Antibody Fv design against a Chloroflexota DUF2442 domain-containing protein

Target sequence: MLLAVVAVEVIGRYRVRLTFNDGVIKEIDFSKHWNKLFGPIFQPLRDPAFFAQVMLPRDSETIEWPNGADLAAEFLYEIGEPIPDPQQTMVAA

Starting Fv: VH: EVQLLESGGGLEQPGGSLRLSCVVSGFTVSDYNMNWVRQAPGKGLEWVAIIKANTGRTYHADSVKGRFTISRDDSKNTLFLQMNNLRAEDTAVYYCTTPLYFDPGTYFDFWGQGTLVTVSS VL: DIVMTQSPLSLPVSPGEPASISCRSTQSLNSNGLNRLDWYLQKPGQSPQLLIYLASNRASGVPDRFSGSGSGTYFTLKISRVEAEDFGVYYCVQSLYRRRTFGQGTKLEIK

In silico complex, binder last:
Amino acid sequence: MLLAVVAVEVIGRYRVRLTFNDGVIKEIDFSKHWNKLFGPIFQPLRDPAFFAQVMLPRDSETIEWPNGADLAAEFLYEIGEPIPDPQQTMVAA
Amino acid sequence: EVQLLESGGGLEQPGGSLRLSCVVSGFTVSDYNMNWVRQAPGKGLEWVAIIKANTGRTYHADSVKGRFTISRDDSKNTLFLQMNNLRAEDTAVYYCTTPLYFDPGTYFDFWGQGTLVTVSS
Amino acid sequence: DIVMTQSPLSLPVSPGEPASISCRSTQSLNSNGLNRLDWYLQKPGQSPQLLIYLASNRASGVPDRFSGSGSGTYFTLKISRVEAEDFGVYYCVQSLYRRRTFGQGTKLEIK
């Protein structure tokens, strides 16, 4: 099964939550990863307003910013941090 | 100075093959998304294919999938379109382009002069 | 696919007159407050040239007689006073998806 992003949500400044086609959900704080994004196409991502315009195009397996910048789903999976297990969420008794 | 120079067009029979080239100067071809866009005689513009800057991943229009392949050679700063199993409806002027723009308020948009492909029996 | 429909397809005008071209999409082109609609001009024998990006921003070197407006599914390109160099075919194009789709073109021609 080829890895694909099936949902994206902006959850904060430079932060996204991604759902992958294997059901895994990951969060990325891109402020920790600028040094992994090479080339002029990624420079506008440092503008928080531009960053927040990230989308998942209908015909795409990964996220994309307005200038056409994208990242491989495998890379996003590798740098992404798993969210807390919903069963581990503290629930007041 | 940015310059995109297409070549490789010509006359071909249905079922034949052609390889288009686009020599890029003024920027590094792998730093930006690169497109092929075509225009049939007397008709509008149609997107054909894209190769992505970061991943080198390629995408093709449904009308050309399985027949055309976009690629690039970074050592020659050149974009290619390999066209196989040509059909009459592939007759068009083919442009290589960078129809990519950067926000906020900045754009990056260059087009070559085009190369004519004619497919007829 | 997002279908882009231009109107009119042919627009005869005299130099000095205003011109207005509309473009309608089958889906909203708004993504996070940006309308992903661009306008191009193709003069006879030339490749397309960008005029307006993101609905309303003039590209570098484009005269201020050109203006773009609209949002969502309906967009307009206006030329306040047509000049001799403005004749050609105008295209709108959506850039919301990587599979870009173009309007069928509007030929601006001498009346």
């Amino acid at each position: 099964m080829l890895l694909a992003v099936v949902a994206v949500e902006v959850i904060g400044r430079y932060r996204v939550r991604l759902t992958f086609n294997d059901g895994v959900i990951k969060e990325i704080d891109f402020s920790k990863h600028w040094n992994k994004l090479f080339g002029p196409i990624f420079q506008p991502l440092r503008d928080p307003a531009f960053f927040a315009q990230v989308m998942l195009p209908r015909d795409s397996e990964t996220i994309e910013w307005p200038n056409g910048a994208d990242l491989a789903a495998e890379f996003l999976y590798e740098i992404g941090e798993p969210i807390p297990d919903p069963q581990q969420t503290m629930v007041a008794a | 100075e940015v310059q995109l120079l297409e070549s490789g067009g010509g006359l071909e029979q249905p079922g034949g093959s052609l390889r288009l080239s686009c020599v890029v100067s003024g920027f590094t071809v792998s730093d930006y998304n690169m497109n092929w866009v075509r225009q049939a005689p007397g008709k509008g513009l149609e997107w054909v294919a894209i190769i992505k800057a970061n991943t080198g991943r390629t995408y093709h229009a449904d009308s050309v999938k399985g027949r055309f392949t976009i690629s690039r050679d970074d050592s020659k700063n050149t974009l290619f379109l390999q066209m196989n199993n040509l059909r009459a409806e592939d007759t068009a002027v083919y442009y290589c382009t960078t129809p990519l723009y950067f926000d906020p308020g900045t754009y990056f948009d260059f087009w070559g002069q085009g190369t004519l492909v004619t497919v007829s029996s | 696919d997002i279908v882009m429909t231009q109107s009119p397809l042919s627009l005869p005008v005299s130099p000095g007159e205003p011109a207005s071209i509309s473009c309608r999409s089958t889906q909203s082109l708004n993504s996070n407050g940006l309308n992903r609609l661009d306008w191009y001009l193709q003069k006879p024998g030339q490749s397309p040239q960008l005029l307006i990006y993101l609905a309303s921003n003039r590209a570098s070197g484009v005269p201020d007689r050109f203006s773009g407006s609209g949002s969502g599914t309906y967009f307009t390109l206006k030329i306040s006073r047509v000049e001799a160099e403005d004749f050609g075919v105008y295209y709108c194009v959506q850039s919301l998806y990587r599979r870009r789709t173009f309007g069928q073109g509007t030929k601006l021609e001498i009346k």

The site joins a largely hydrophobic, partly helical patch around target P40, I41 and F42 to loops carrying target M55, R58 and the acids D59, E61, E64 and D70. Initially, CDR-H1 lies over target P40, CDR-H2 faces target I41, F42 and several acids, and VL covers target A52 to S60. Numbering is sequential along each chain. Structures and binding outcomes are all predictions; nothing has been measured.

Round 1. VH K52R/A53V replaces a lysine that forms salt bridges with target E64 and D70 and hydrogen-bonds to the target G68 backbone, plus an alanine against target I41. Predicted binding is greatly reduced, and no reliable pose emerges. Charge is preserved, so added bulk at either position may be responsible.

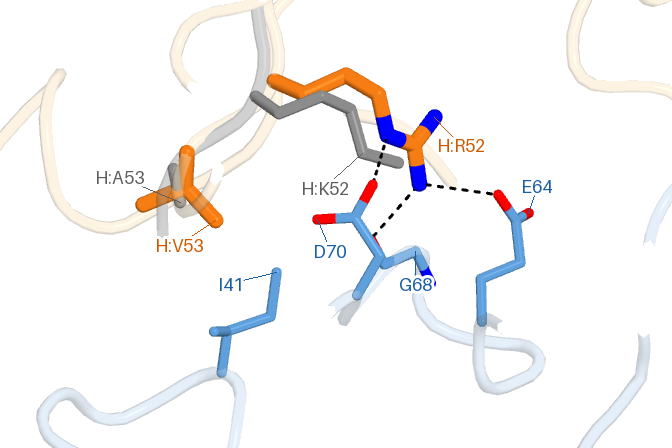
VH K52R/A53V near target I41, E64, G68 and D70, with old side chains gray, new ones orange and target residues blue. Here and below, any dashes link polar atoms that lie close in one sampled model; the description keeps to bonds found in a majority of the models.

Round 2. In VH D31R/R57L, the aspartate rests on target P40 and the arginine pairs with target E61. The variant is predicted to bind far more weakly and has no dependable placement. The charge reversal, the removal of a salt-bridging residue, or both could explain this.

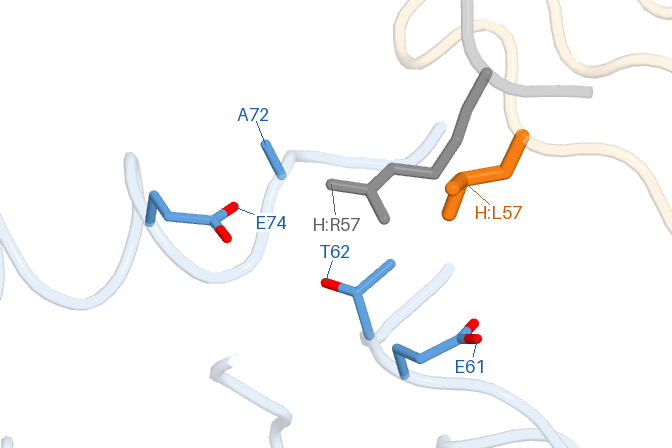
VH R57L near target E61, T62, A72 and E74.

Round 3. VH K52L changes only the lysine linking target E64, G68 and D70. The result is a large predicted loss, with the pose unresolved. Leucine offers neither charge nor a side-chain hydrogen bond, which this acidic spot probably needs.

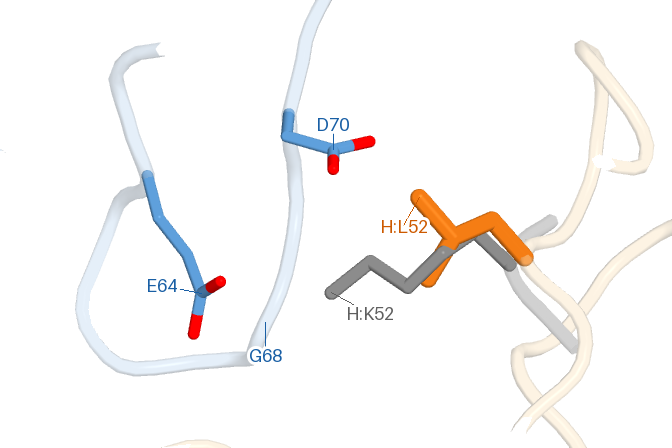
VH K52L laid onto the earlier pose, with target E64, G68 and D70.

Round 4. VH D31I/R57K/Y59L alters a contact with target P40 and two with target E61, the arginine's salt bridge and the tyrosine's hydrogen bond. It is far inferior by the score and cannot be positioned with confidence. Weaker pairing with the glutamate is plausible, but the three effects are inseparable.

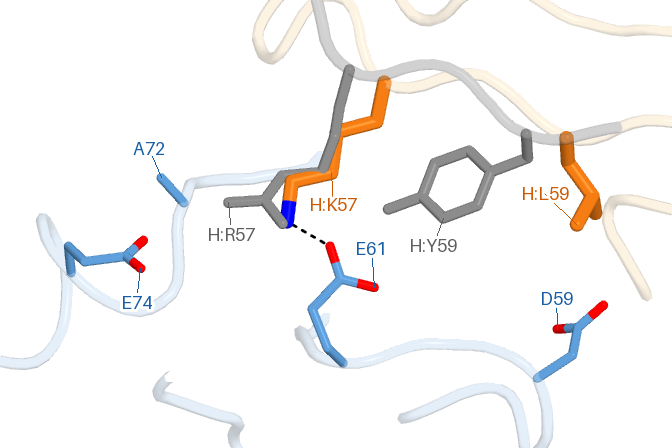
VH R57K/Y59L near target D59, E61, A72 and E74.

Round 5. VL L96D/Y97G replaces CDR-L3 residues lying against target M55 and against target P57 and R58, respectively. The pair is predicted to boost binding and becomes the current lead. Both new residues only graze the target, while VL R36 gains a salt bridge to target E64 and VL N32 loses its bond to the target A52 backbone. Less bulk may let the loop settle, and aspartate may suit nearby target R58.

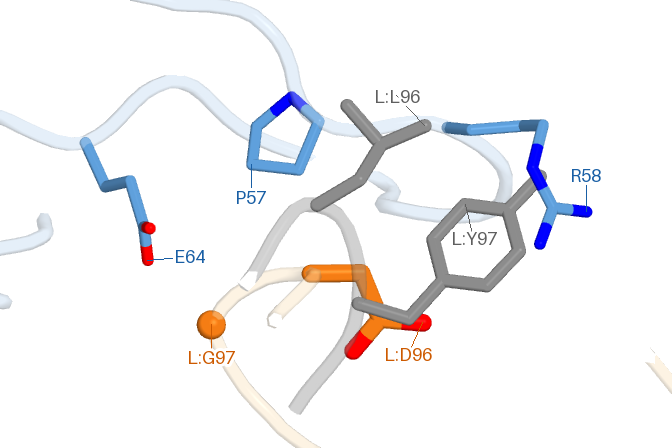
VL L96D/Y97G with target P57, R58 and E64, the old binder laid onto the new pose.

Round 6. VH T55R lengthens a CDR-H2 residue with no consistent target contact. Predicted binding is essentially unchanged, so the current lead stays. The arginine reaches target A72 but forms no salt bridge, perhaps leaving its charge of little use.

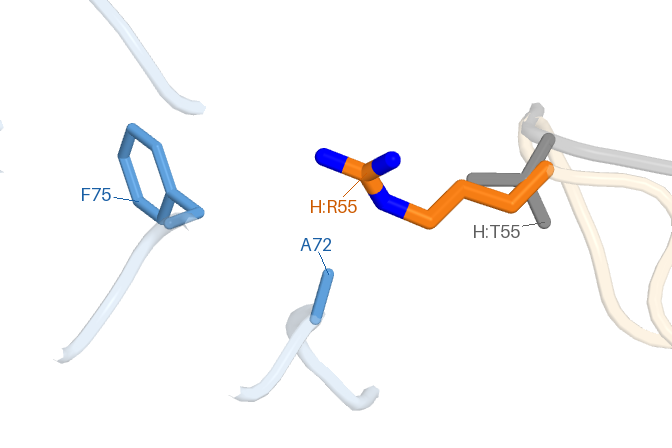
VH T55R near target A72 and F75.

Round 7. VH D31R, now alone, replaces the aspartate on target P40. This is predicted to diminish binding sharply. The arginine lies against target G39 instead, suggesting that a long, positive side chain fits poorly here. It could account for round 2 without any contribution from VH R57L.

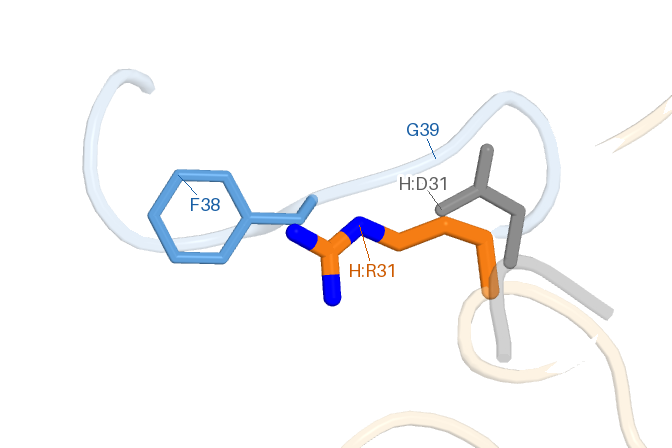
VH D31R with target F38 and G39, the old binder laid onto the new pose.

Round 8. VH T106S and VL R98I replace a threonine with no lasting contact and an arginine bonded to target E61 and the target D59 backbone. A predicted gain makes this the current lead. The serine has no stable contact, while the isoleucine touches target S60 and bonds through its backbone to target D59. VL D96 and R99 add backbone hydrogen bonds to target R58 and D59, although VL R36 releases target E64. Better seating of CDR-L3 may outweigh the lost salt bridges, but neither replacement is isolated.

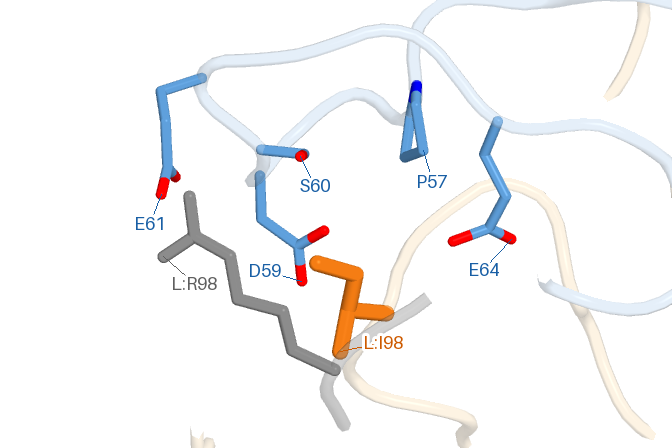
VL R98I near target P57, D59, S60, E61 and E64.

Round 9. VL R36I removes a CDR-L1 arginine that currently bonds to the target Q53 backbone and leans on target M55. The variant is predicted to bind more weakly. Isoleucine meets target P66 and CDR-H3 gains some packing, but VL S31 and N32 lose contacts with target M55 and V54, and VH R57 with target D70. Arginine's reach and polarity probably help position CDR-L1.

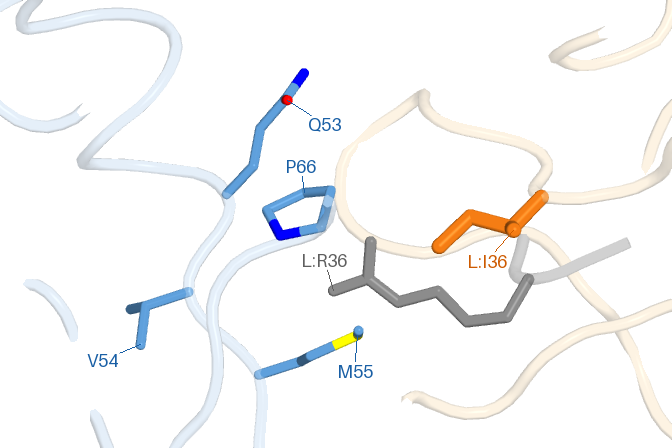
VL R36I near target Q53, V54, M55 and P66.

Round 10. VH T55R is applied to the current lead, whose threonine still lacks a regular contact. Predicted binding is improved, and the replacement is kept. The arginine touches target A72 and bridges target E61 and D70, while VH R57 gives up target D70 and VL D96 loses its backbone bond to target R58. The contrast with round 6 suggests that the intervening replacements bring these acids within reach.

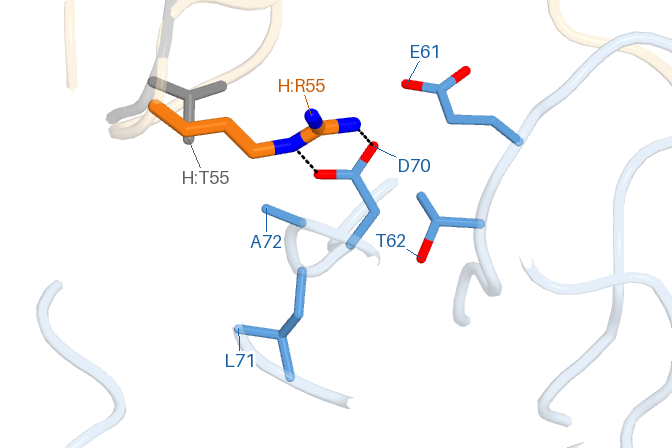
VH T55R near target E61, T62, D70, L71 and A72.

Round 11. VH D31W/Y32A changes two neighbors that both contact target P40. The design is much inferior by the score. Tryptophan keeps that contact, alanine does not, and VH A53 leaves target I41. The large indole may displace the surrounding loops, though the alanine could also contribute.

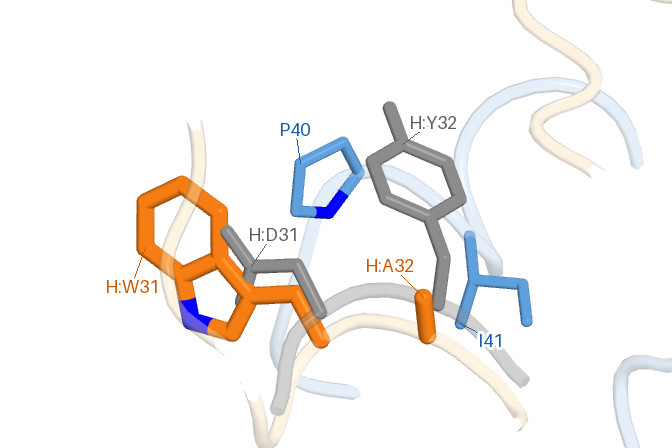
VH D31W/Y32A near target P40 and I41.

Round 12. VH N33S/R57Y replaces the residues bonded to the target G68 backbone and target E61, respectively. Predicted binding falls steeply, leaving no trustworthy pose. Serine may be too short for the first interaction, and tyrosine cannot form the salt bridge; either could matter.

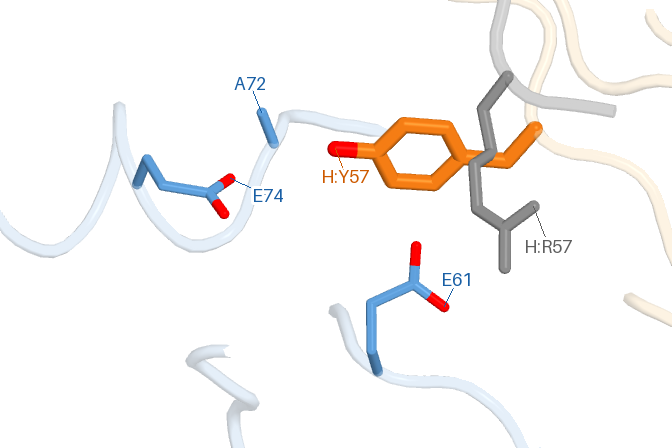
VH R57Y near target E61, A72 and E74.

Round 13. VL D96N/I98M changes an aspartate brushing target M55, P57 and R58, and an isoleucine that touches target D59 and S60 and bonds to the former. A large predicted loss follows. Asparagine remains peripheral and methionine retains only target S60. Backbone bonds from VL positions 98 and 99 to target D59 disappear, as does the VL N32 bond to target A52. Lost charge or lost branching may unsettle CDR-L3.

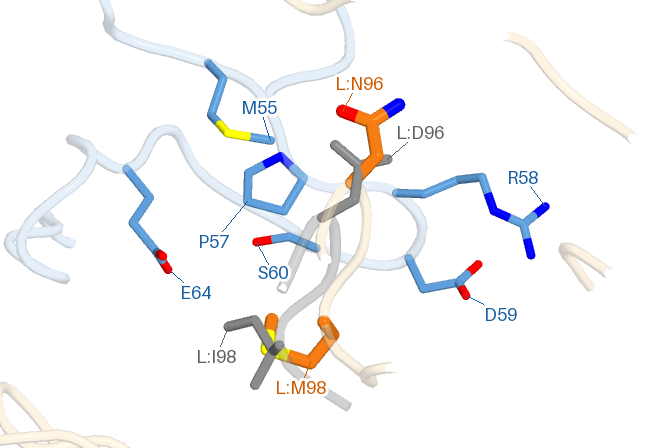
VL D96N/I98M near target M55, P57, R58, D59, S60 and E64.

Round 14. VL N32L replaces an asparagine that bonds to the backbone of target A52 and V54 and sits against target Q53. It is predicted to diminish binding greatly. Leucine only skims those residues. Its size is similar, so the missing amide hydrogen bonds are the likely cause.

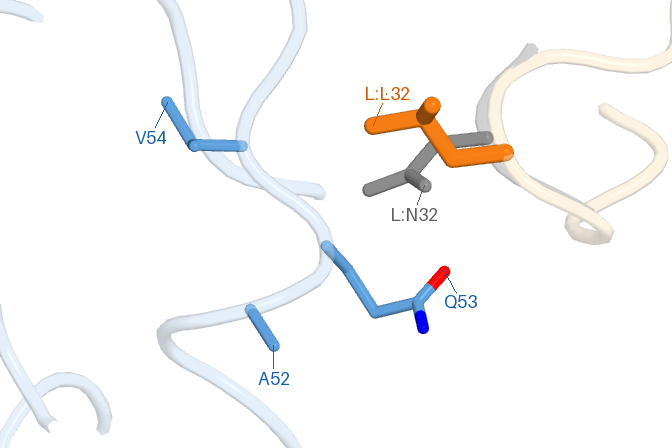
VL N32L near target A52, Q53 and V54.

Round 15. VH Y32V/D103S/D109L replaces the tyrosine on target P40 and two CDR-H3 aspartates with no persistent contacts. The combination is superior by the score and becomes the current lead. Serine brushes target F50 and N67, while valine and leucine make no regular contact. VH Y101 now lies against target P40 and I41 and bonds through its backbone to target N67. The benefit seems indirect, perhaps from a repositioned CDR-H3 or less negative charge, and cannot be assigned to one replacement.

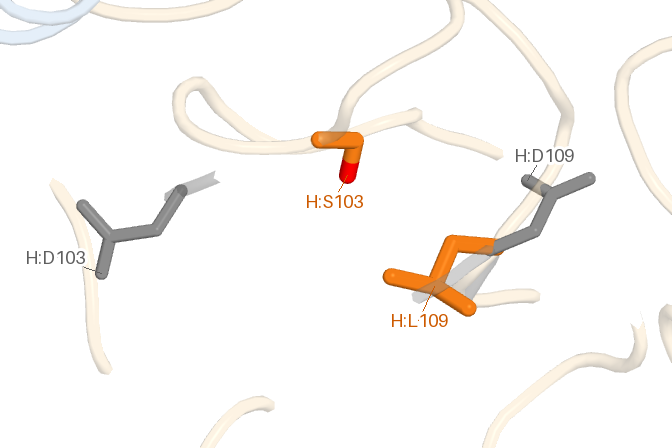
VH D103S/D109L, the old binder laid onto the new pose, with no target residue close enough to draw.

Round 16. VH K52F and VL N32G replace the lysine engaging target E64, G68 and D70 and the asparagine holding target A52 to V54. The variant is predicted to bind much more weakly. Phenylalanine meets both acids without pairing their charges, glycine loses contact, and VH R55, Y101 and F102 shed interactions. Missing polar bonds probably explain this, consistent with rounds 3 and 14.

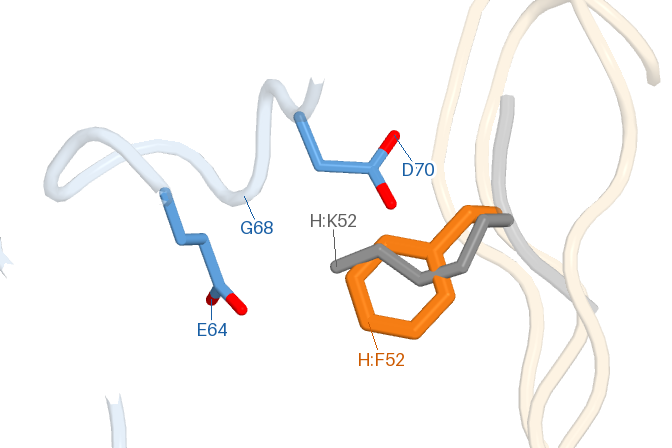
VH K52F near target E64, G68 and D70.

Round 17. VH A53V/N54F and VL R99N replace residues that respectively touch target I41, bond to the target F38 backbone and pair with target D59. Predicted binding is about level, and the current lead stands. Valine keeps target I41, and phenylalanine nestles against target F42, L71, A72 and F75. Asparagine retains only the backbone bond to target D59, and VH R55 loses both salt bridges while VH R57 gains target D70. New packing may offset lost charge pairs. Valine's apparent tolerance also casts suspicion on VH K52R in round 1.

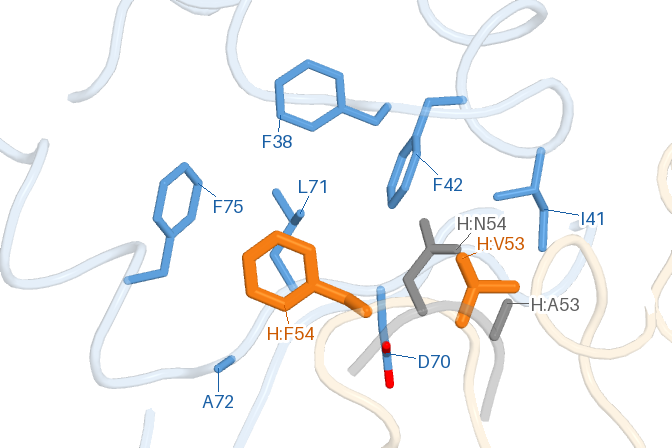
VH A53V/N54F near target F38, I41, F42, D70, L71, A72 and F75.

The best design comes from round 15 and is predicted to bind far more tightly than the start, with a confidently modelled interface. It carries VH Y32V/T55R/D103S/T106S/D109L and VL L96D/Y97G/R98I.

Final Fv: VH: EVQLLESGGGLEQPGGSLRLSCVVSGFTVSDVNMNWVRQAPGKGLEWVAIIKANRGRTYHADSVKGRFTISRDDSKNTLFLQMNNLRAEDTAVYYCTTPLYFSPGSYFLFWGQGTLVTVSS VL: DIVMTQSPLSLPVSPGEPASISCRSTQSLNSNGLNRLDWYLQKPGQSPQLLIYLASNRASGVPDRFSGSGSGTYFTLKISRVEAEDFGVYYCVQSDGIRRTFGQGTKLEIK

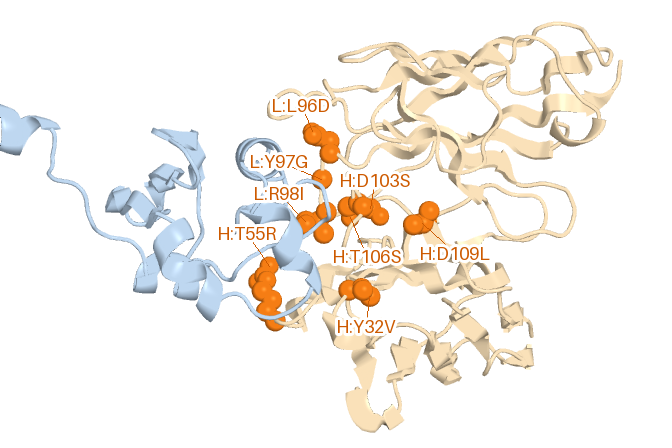
The final complex, with the target pale blue, the binder pale orange and side chains that differ from the start as orange spheres.

The predictions favor positive CDR-H2 side chains against target E61, E64 and D70: lysine at VH 52 and, in the later background, arginine at VH 55. VH R57 and Y59 also hold target E61, and VH N33 the target G68 backbone, though none is tested alone. Aromatic VH Y101 and F102 cover the patch around target P40. On VL, the predictions favor an amide at 32 for the target A52 and V54 backbone, and arginine at 36 beside target M55. They also favor a trimmed CDR-L3, with VL D96 pairing with target R58 in the final model and VL I98 and R99 bonding through their backbones to target D59. They argue against arginine, and possibly other bulky residues, at VH 31, and against nonpolar replacements at VH 52, VL 32 and VL 36.